# Side-chain swaps in a nanobody directed at a TfoX family protein

The target is a TfoX family protein from Hyphomicrobiales, and the sequence used here may be one domain of it.

Target sequence: MFGGAGVYCDGLMFGLVAGEVLYFRVDAGNGAAFAAEGLEPFTYQARGRDVVLPYRRVPERLFDDPDEMTAWAREALAAARRAAARRRPRHGRSRP

The binder, a 121-residue nanobody, starts from this sequence: QVQLQESGGGLVQAGGSLRLSCAASRSFSNVLELNWYRQPPGMQRELVATIIVDEDPSYADSVKGRFTISRDRARNTVYLQMNSLKPEDTGVYYCNAVGFRSGSTPVEEYWGQGTQVTVSS

Modelled complex:
């Protein structure tokens, strides 16, 4: 088992925890809220290159406000669902 | 500690197929990247295929359309399906994972020991 943690709902990763920082999945649907607060993306280095993932740190106030935390988490989950839908074209996911 | 073990290499005729497997000793649930590399004889190791979490797989140009990387989360295994093999695909193939690390640093990296693939004319 690797250390650190992905945050999942129904097998879909919508957040991650690294270095004691919580990050949520971001796309055009929820990114404006993160940009308005200057929240930085999660990055890591592999093989001498920087990798930037579509996850941004959450505002620290969310840890003191469960209702707001839930709202932001739902938006992150929606972003994750949009990304998953784009990753697998519909013809490849059709039922017989 | 995660240990990676490749298998499925061997000798195959050009045009043939092989499926490489990379089994992890522990769950892959927190993996950020899964990669296959290869080292051709007398050459440097090169990236062949990549899955980054929540992204489509990507491939080196030399293998696009012939190789497919996939994962089976239930079996903690990564695969490389290699079709239409050519002699230039010969080399040692390595599995590589980048994942979360508990505690103070965000990621760590693991390598398998490698499996030999030899494609004859």
């Amino acid at each position: 088992m690797f250390g650190g943690a992905g945050v999942y709902c129904d097998g879909l990763m919508f957040g991650l925890v690294a270095g004691e920082v919580l990050y949520f999945r971001v796309d055009a649907g929820n990114g404006a809220a993160f940009a308005a607060e200057g929240l930085e993306p999660f990055t890591y280095q592999a093989r001498g290159r920087d990798v930037v993932l579509p996850y941004r740190r959450v505002p620290e106030r969310l840890f003191d406000d469960p209702d707001e935390m839930t709202a932001w988490a739902r938006e992150a989950l929606a972003a994750a669902r949009r990304a998953a839908a784009r990753r697998r074209p519909r013809h490849g996911r059709s039922r017989p | 500690q995660v240990q990676l073990q490749e298998s499925g290499g061997g000798l195959v005729q050009a045009g043939g197929s092989l499926r490489l497997s990379c089994a992890a000793s522990r769950s892959f649930s927190n993996v950020l990247e899964l990669n296959w590399y290869r080292q051709p004889p007398g050459m440097q190791r090169e990236l062949v295929a990549t899955i980054i979490v929540d992204e489509d797989p990507s491939y080196a140009d030399s293998v696009k359309g012939r190789f497919t990387i996939s994962r089976d989360r239930a079996r903690n295994t990564v695969y490389l399906q290699m079709n239409s093999l050519k002699p230039e695909d010969t080399g040692v193939y390595y599995c590589n994972a980048v994942g979360f690390r508990s505690g103070s640093t965000p990621v760590e990296e693991y390598w398998g020991q490698g499996t030999q693939v030899t494609v004859s004319s």

The site comprises target strand residues, including G4, A5, M13, L16, A18, Y44 and Y55, and loop residues such as F2, F42, R47 and R87. Numbering is sequential along each chain and follows no antibody scheme. Residues are the binder's unless marked as the target's.

All structures and outcomes below are computed predictions, untested by experiment. Each design is built on and compared with the parent sequence, meaning the best one so far.

## 1. F100Q

F100 in CDR3 rests against target G4, L16, A18 and F42 and forms a backbone hydrogen bond with target G3. The interaction made by the F100Q variant is predicted to lose strength against the parent sequence. The binder shifts, and Q100 only grazes target A18 and G19. A polar amide probably cannot replace a broad ring on this nonpolar patch.

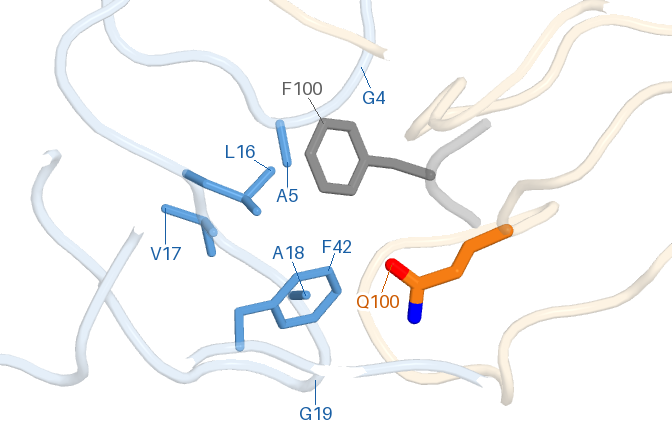
F100Q near target L16, A18 and F42, with the old side chain in gray, the new in orange and target residues in blue. Here and below, any dashes link polar atoms that lie close in one sampled model; the description keeps to bonds found in a majority of the models.

## 2. E55A

E55 in CDR2 brushes target P54 and R87. Predicted binding with E55A is about equivalent to that of the parent sequence, which stays. A55 retains a faint contact with target R87, suggesting that the acid contributes little here.

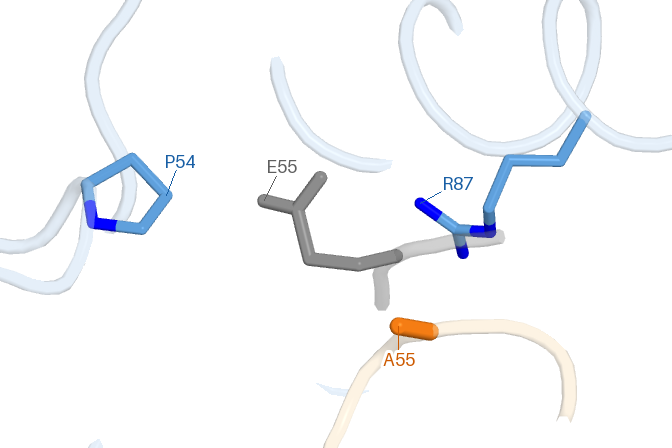
E55A beside target P54 and R87.

## 3. S27E, F28P, E33L and D54T

In CDR1, S27 grazes target M1, F28 lies against target F2, and E33 packs and hydrogen bonds with target Y44. D54 in CDR2 hydrogen bonds to target Y55. Together, these swaps send predicted binding sharply downward, and no reliable pose emerges. Lost hydrogen bonds or a proline-distorted loop could be responsible, but the effects cannot be separated.

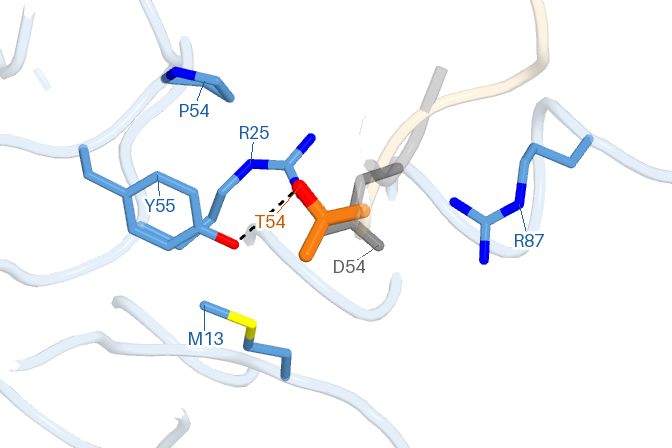
D54T with target R25, Y55 and R87.

## 4. V107L

V107 in CDR3 sits against target Y44. Compared with the parent sequence, V107L is predicted to make a poorer binder. The model cannot place it confidently, so crowding by the longer side chain is only a conjecture.

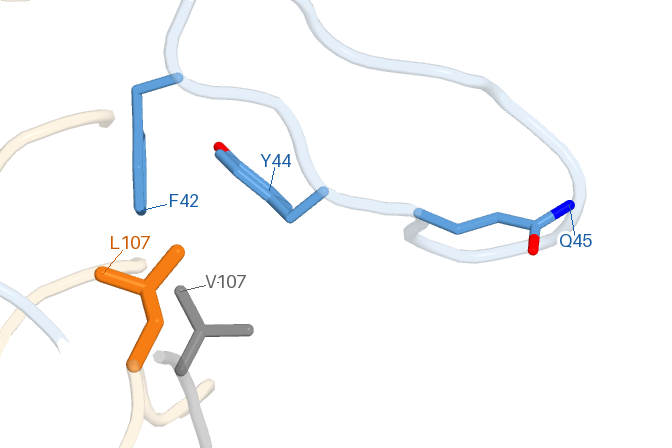
V107L near target F42, Y44 and Q45.

## 5. E33D, D56N, G99A and S102P

E33 bonds to target Y44, D56 in CDR2 leans on target R87, and G99 and S102 in CDR3 skim target F2 and G3, respectively. The modelled interaction keeps roughly the strength of the parent sequence, which is retained. In a shifted pose, D33 keeps the hydrogen bond and adds a salt bridge to target R47, while N56 still meets target R87. L32 loses target F42 and F100 loses target A18, so gains and losses may cancel.

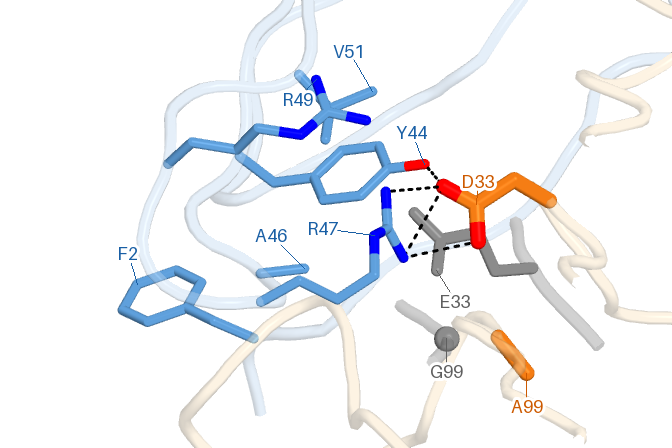
E33D and G99A with target F2, Y44 and R47.

## 6. N30L

N30 in CDR1 hydrogen bonds to the backbone of target G4 and contacts target A5. Predicted binding is stronger with N30L, and this design becomes the parent sequence. The pose adjusts, L30 reaches target A5, M13 and L16, and S29 takes over the bond to target G4. Leucine probably buries nonpolar surface that asparagine leaves uncovered.

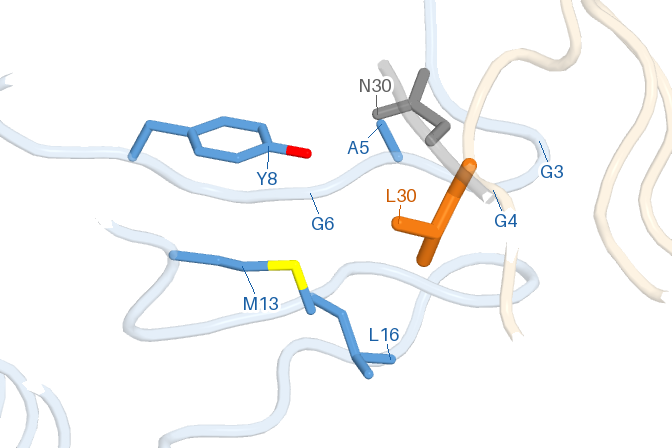
N30L among target G4, A5, M13 and L16.

## 7. S29R and L32A

In CDR1, S29 bonds to the backbone of target G4, and L32 packs against target F42 and Y44. The pair moves predicted binding steeply downward. R29 preserves the hydrogen bond, whereas A32 reaches only target Y44. Reduced packing at position 32 is a plausible cause, although the arginine may also contribute.

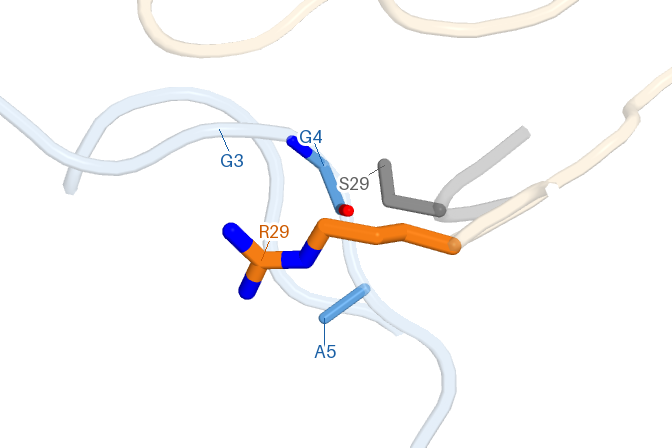
S29R beside target G3, G4 and A5.

## 8. L30F, E33D, V53I and D56T

L30 covers target A5, M13 and L16, and E33 now engages both target Y44 and R47. In CDR2, V53 meets target M13 and D56 meets target R87. These swaps are predicted to leave binding essentially unchanged and are not kept. All four positions hold their partners, and F30 adds target G4 and G6, but S29 loses its hydrogen bond. The patch appears to accept a ring without clear benefit.

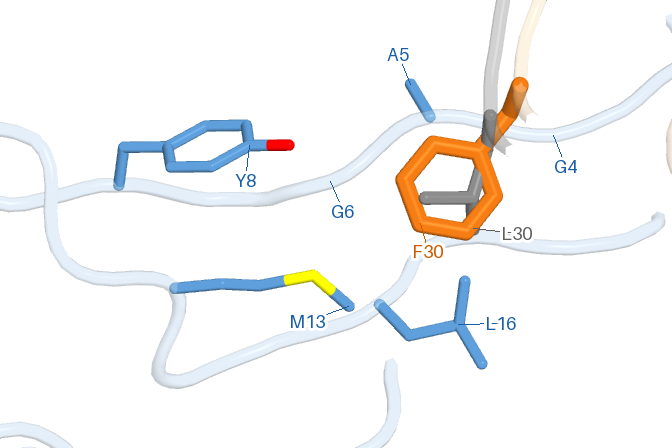
L30F against target A5, G6, M13 and L16.

## 9. L30D and L32P

These leucines cover two patches: target A5, M13 and L16, and target F42 and Y44. The variant's predicted interaction loses much of the strength of the parent sequence. The binder moves, D30 scarcely reaches target Y8 and M13, and P32 retains only target Y44. New salt bridges from E33 to target R49 and D54 to target R87 apparently cannot compensate for the lost nonpolar packing.

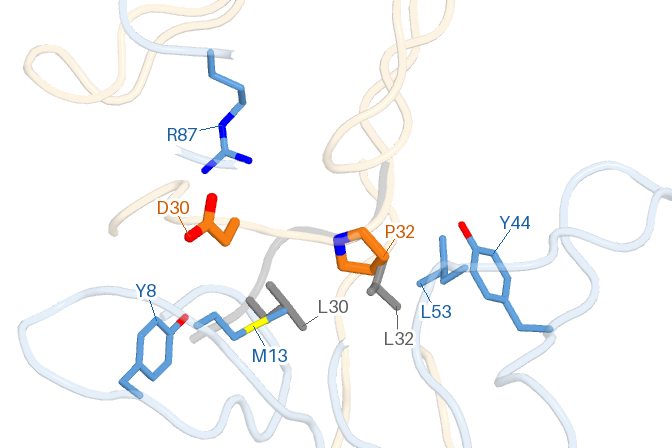
L30D and L32P near target Y8, M13 and Y44, with the old binder superimposed on the new pose.

## 10. L32D

L32, which lies against target F42 and Y44, is here swapped alone. Predicted binding is far weaker than for the parent sequence. D32 merely grazes target F2, and the displaced binder loses L30's packing with target A5 and M13 and D54's bond to target Y55. The cost of burying a charge beside aromatic rings likely unsettles the wider interface.

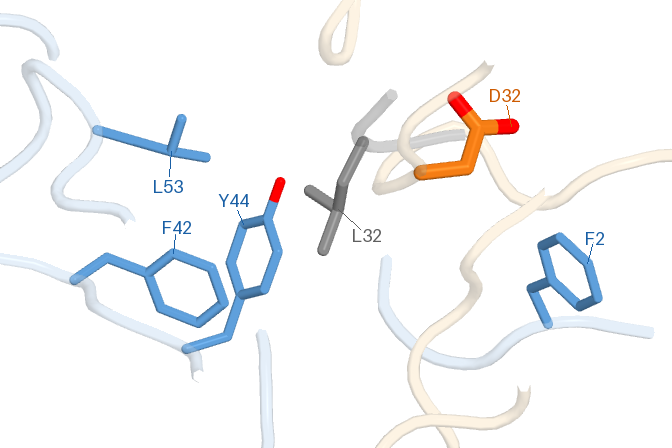
L32D with target F2, F42 and Y44.

## 11. E33N, V98I, T105S and V107P

E33 bonds to target Y44 and R47. In CDR3, V98 contacts target Y44 and A46, T105 brushes target G3, and V107 meets target Y44. Predicted binding moves in neither direction, so the parent sequence stands. N33 still packs against target Y44 but forms neither polar bond, I98 keeps both partners, and S105 and P107 contribute little contact. The lost interactions may be dispensable, or offset by isoleucine.

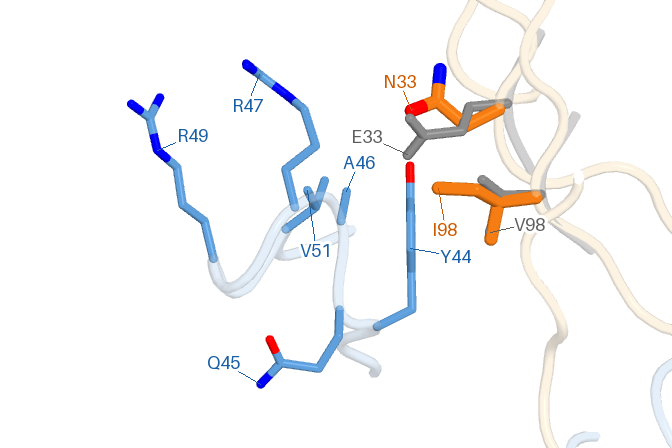
E33N and V98I near target Y44, A46 and R47.

## 12. L32V, I52V, N96Q and S104G

L32 packs against target F42 and Y44, while I52 in CDR2 skims target Y44 and L53. In CDR3, N96 has no stable partner and S104 grazes target G3 and G4. The result is predicted to be a poorer binder than the parent sequence. V32 misses target F42, D56 loses target R87, and the other swapped residues make only faint contacts. Valine may be too short, though this design does not isolate it.

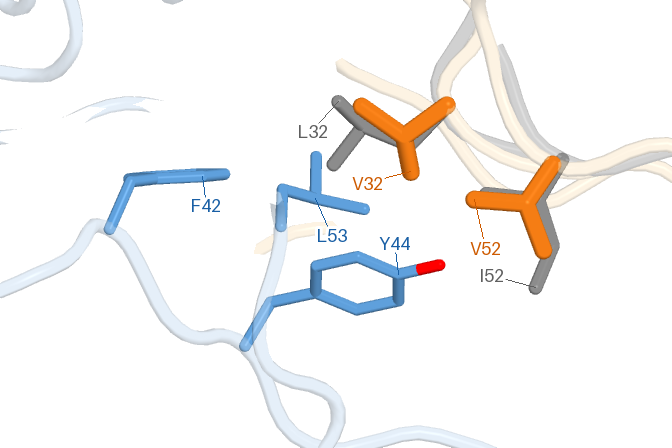
L32V and I52V beside target F42, Y44 and L53.

## 13. N35Y

N35 in CDR1 lightly touches target R47. The interaction made by the N35Y variant is predicted to keep about the same strength, and the swap is dropped. Y35 packs against target R47, and E33's salt bridge moves to target R49. L30 loses target M13 and L32 loses target F42, perhaps cancelling the gain.

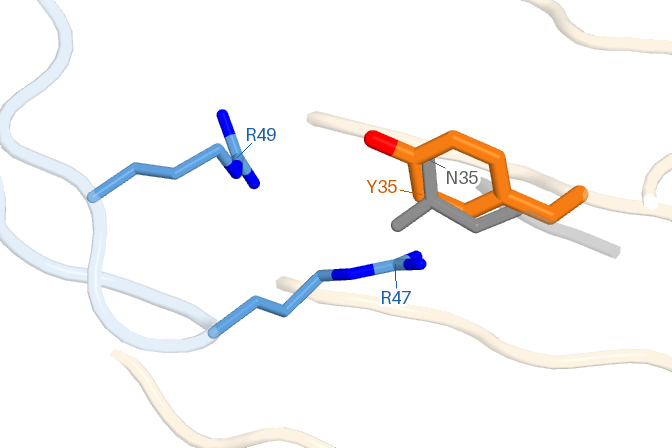
N35Y with target R47 and R49.

## 14. E55D

In the current parent sequence, E55 forms a salt bridge with target R25. Predicted binding with E55D is equivalent, and glutamate stays. The shorter D55 loses the bridge and only brushes target R87, suggesting that this ion pair is worth little.

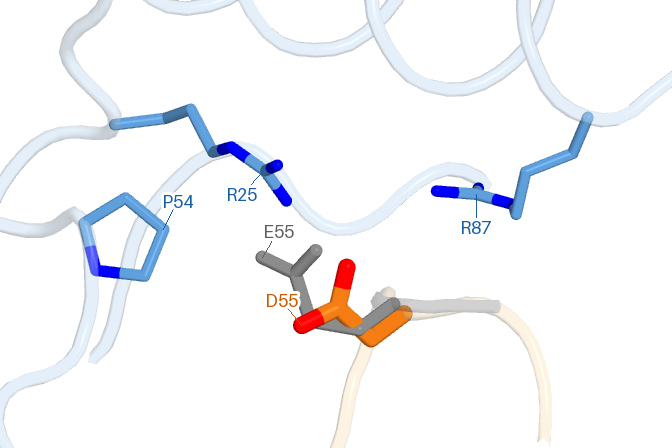
E55D near target R25, P54 and R87.

## 15. E33Q and V98I

E33 packs and hydrogen bonds with target Y44 and pairs with target R47, while V98 contacts target Y44 and A46. Predicted binding moves upward, and both swaps enter the parent sequence. Q33 keeps both interactions with the tyrosine without the salt bridge, and I98 keeps valine's partners. Glutamine may preserve the bond that asparagine misses in design 11 while isoleucine fills more space, but neither swap is tested alone.

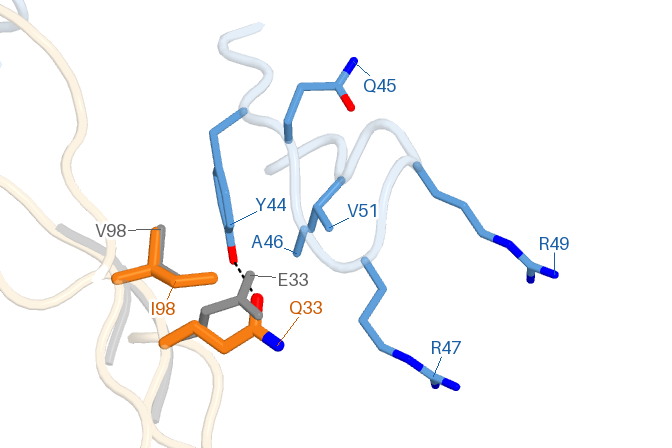
E33Q and V98I against target Y44, A46 and R47.

## 16. G99A, R101A, S102R and S104G

Among these CDR3 residues, only S104 has a steady contact, a backbone hydrogen bond with target G4. The four swaps are predicted to give a better binder, which becomes the parent sequence. G104 only skims target M1, F2 and G3, and the other three remain without stable partners. F100 gains packing with target G3, while V107 leaves target Y44. These contacts do not readily explain the gain, which may reflect loop conformation.

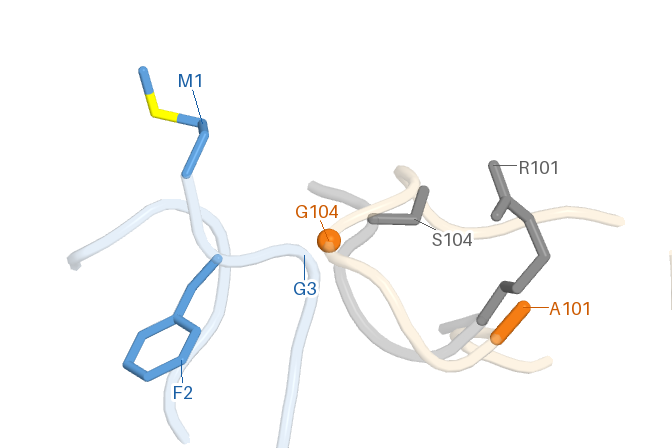
S104G and R101A near target M1, F2 and G3.

## 17. L32Y and G104N

L32 rests against target F42 and Y44, and G104 grazes the target's first three residues. The variant's predicted interaction loses a great deal of strength, and no dependable pose is found. Tyrosine may be too bulky, or CDR3 may need glycine's flexibility.

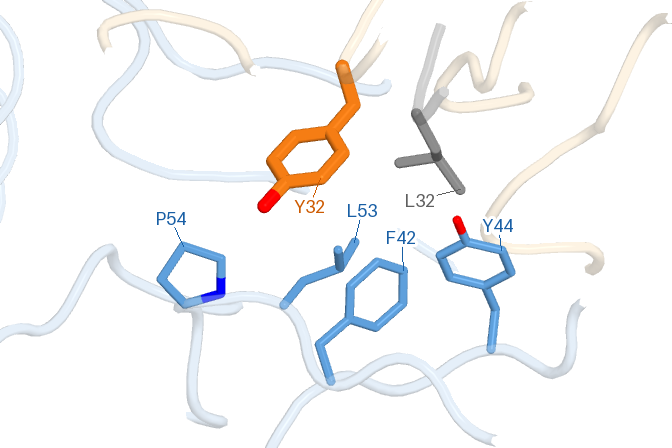
L32Y with target F42, Y44 and L53.

## The final design and what the target favors

Design 16 is the best overall, carrying N30L, E33Q, V98I, G99A, R101A, S102R and S104G. It is predicted to bind far better than the starting nanobody, with a confidently modelled interface.

Final sequence: QVQLQESGGGLVQAGGSLRLSCAASRSFSLVLQLNWYRQPPGMQRELVATIIVDEDPSYADSVKGRFTISRDRARNTVYLQMNSLKPEDTGVYYCNAIAFARGGTPVEEYWGQGTQVTVSS

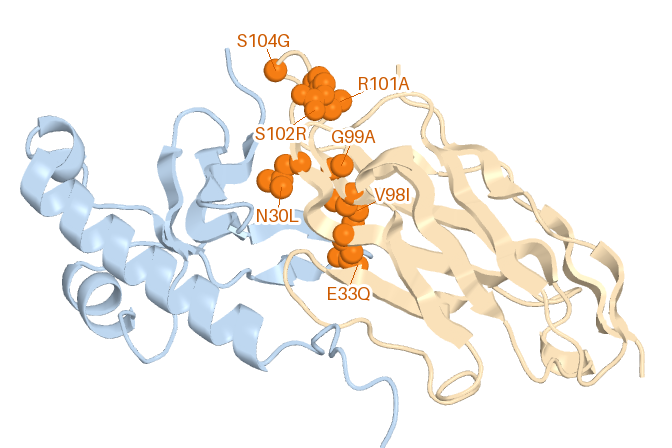
The final complex, with the target in pale blue, the binder in pale orange and side chains that differ from the start as orange spheres.

The predictions favor three nonpolar anchors: a large hydrophobic residue at position 30 over target A5 and M13, leucine at 32 against target F42 and Y44, and phenylalanine at 100 beside target G4, A18 and F42. Around target Y44, they favor Q33, which hydrogen bonds to it, together with I98. D54 bonds to target R25, Y55 and R87 in the final model, although its contribution is never isolated.

The predictions argue against charged or polar replacements for the anchors, and against leucine at 107. Every design that replaces L32, whether with something smaller, larger or charged, fares worse. Position 55 is tolerant, and extra salt bridges to the target's arginines appear to be a poor substitute for well-fitted nonpolar packing.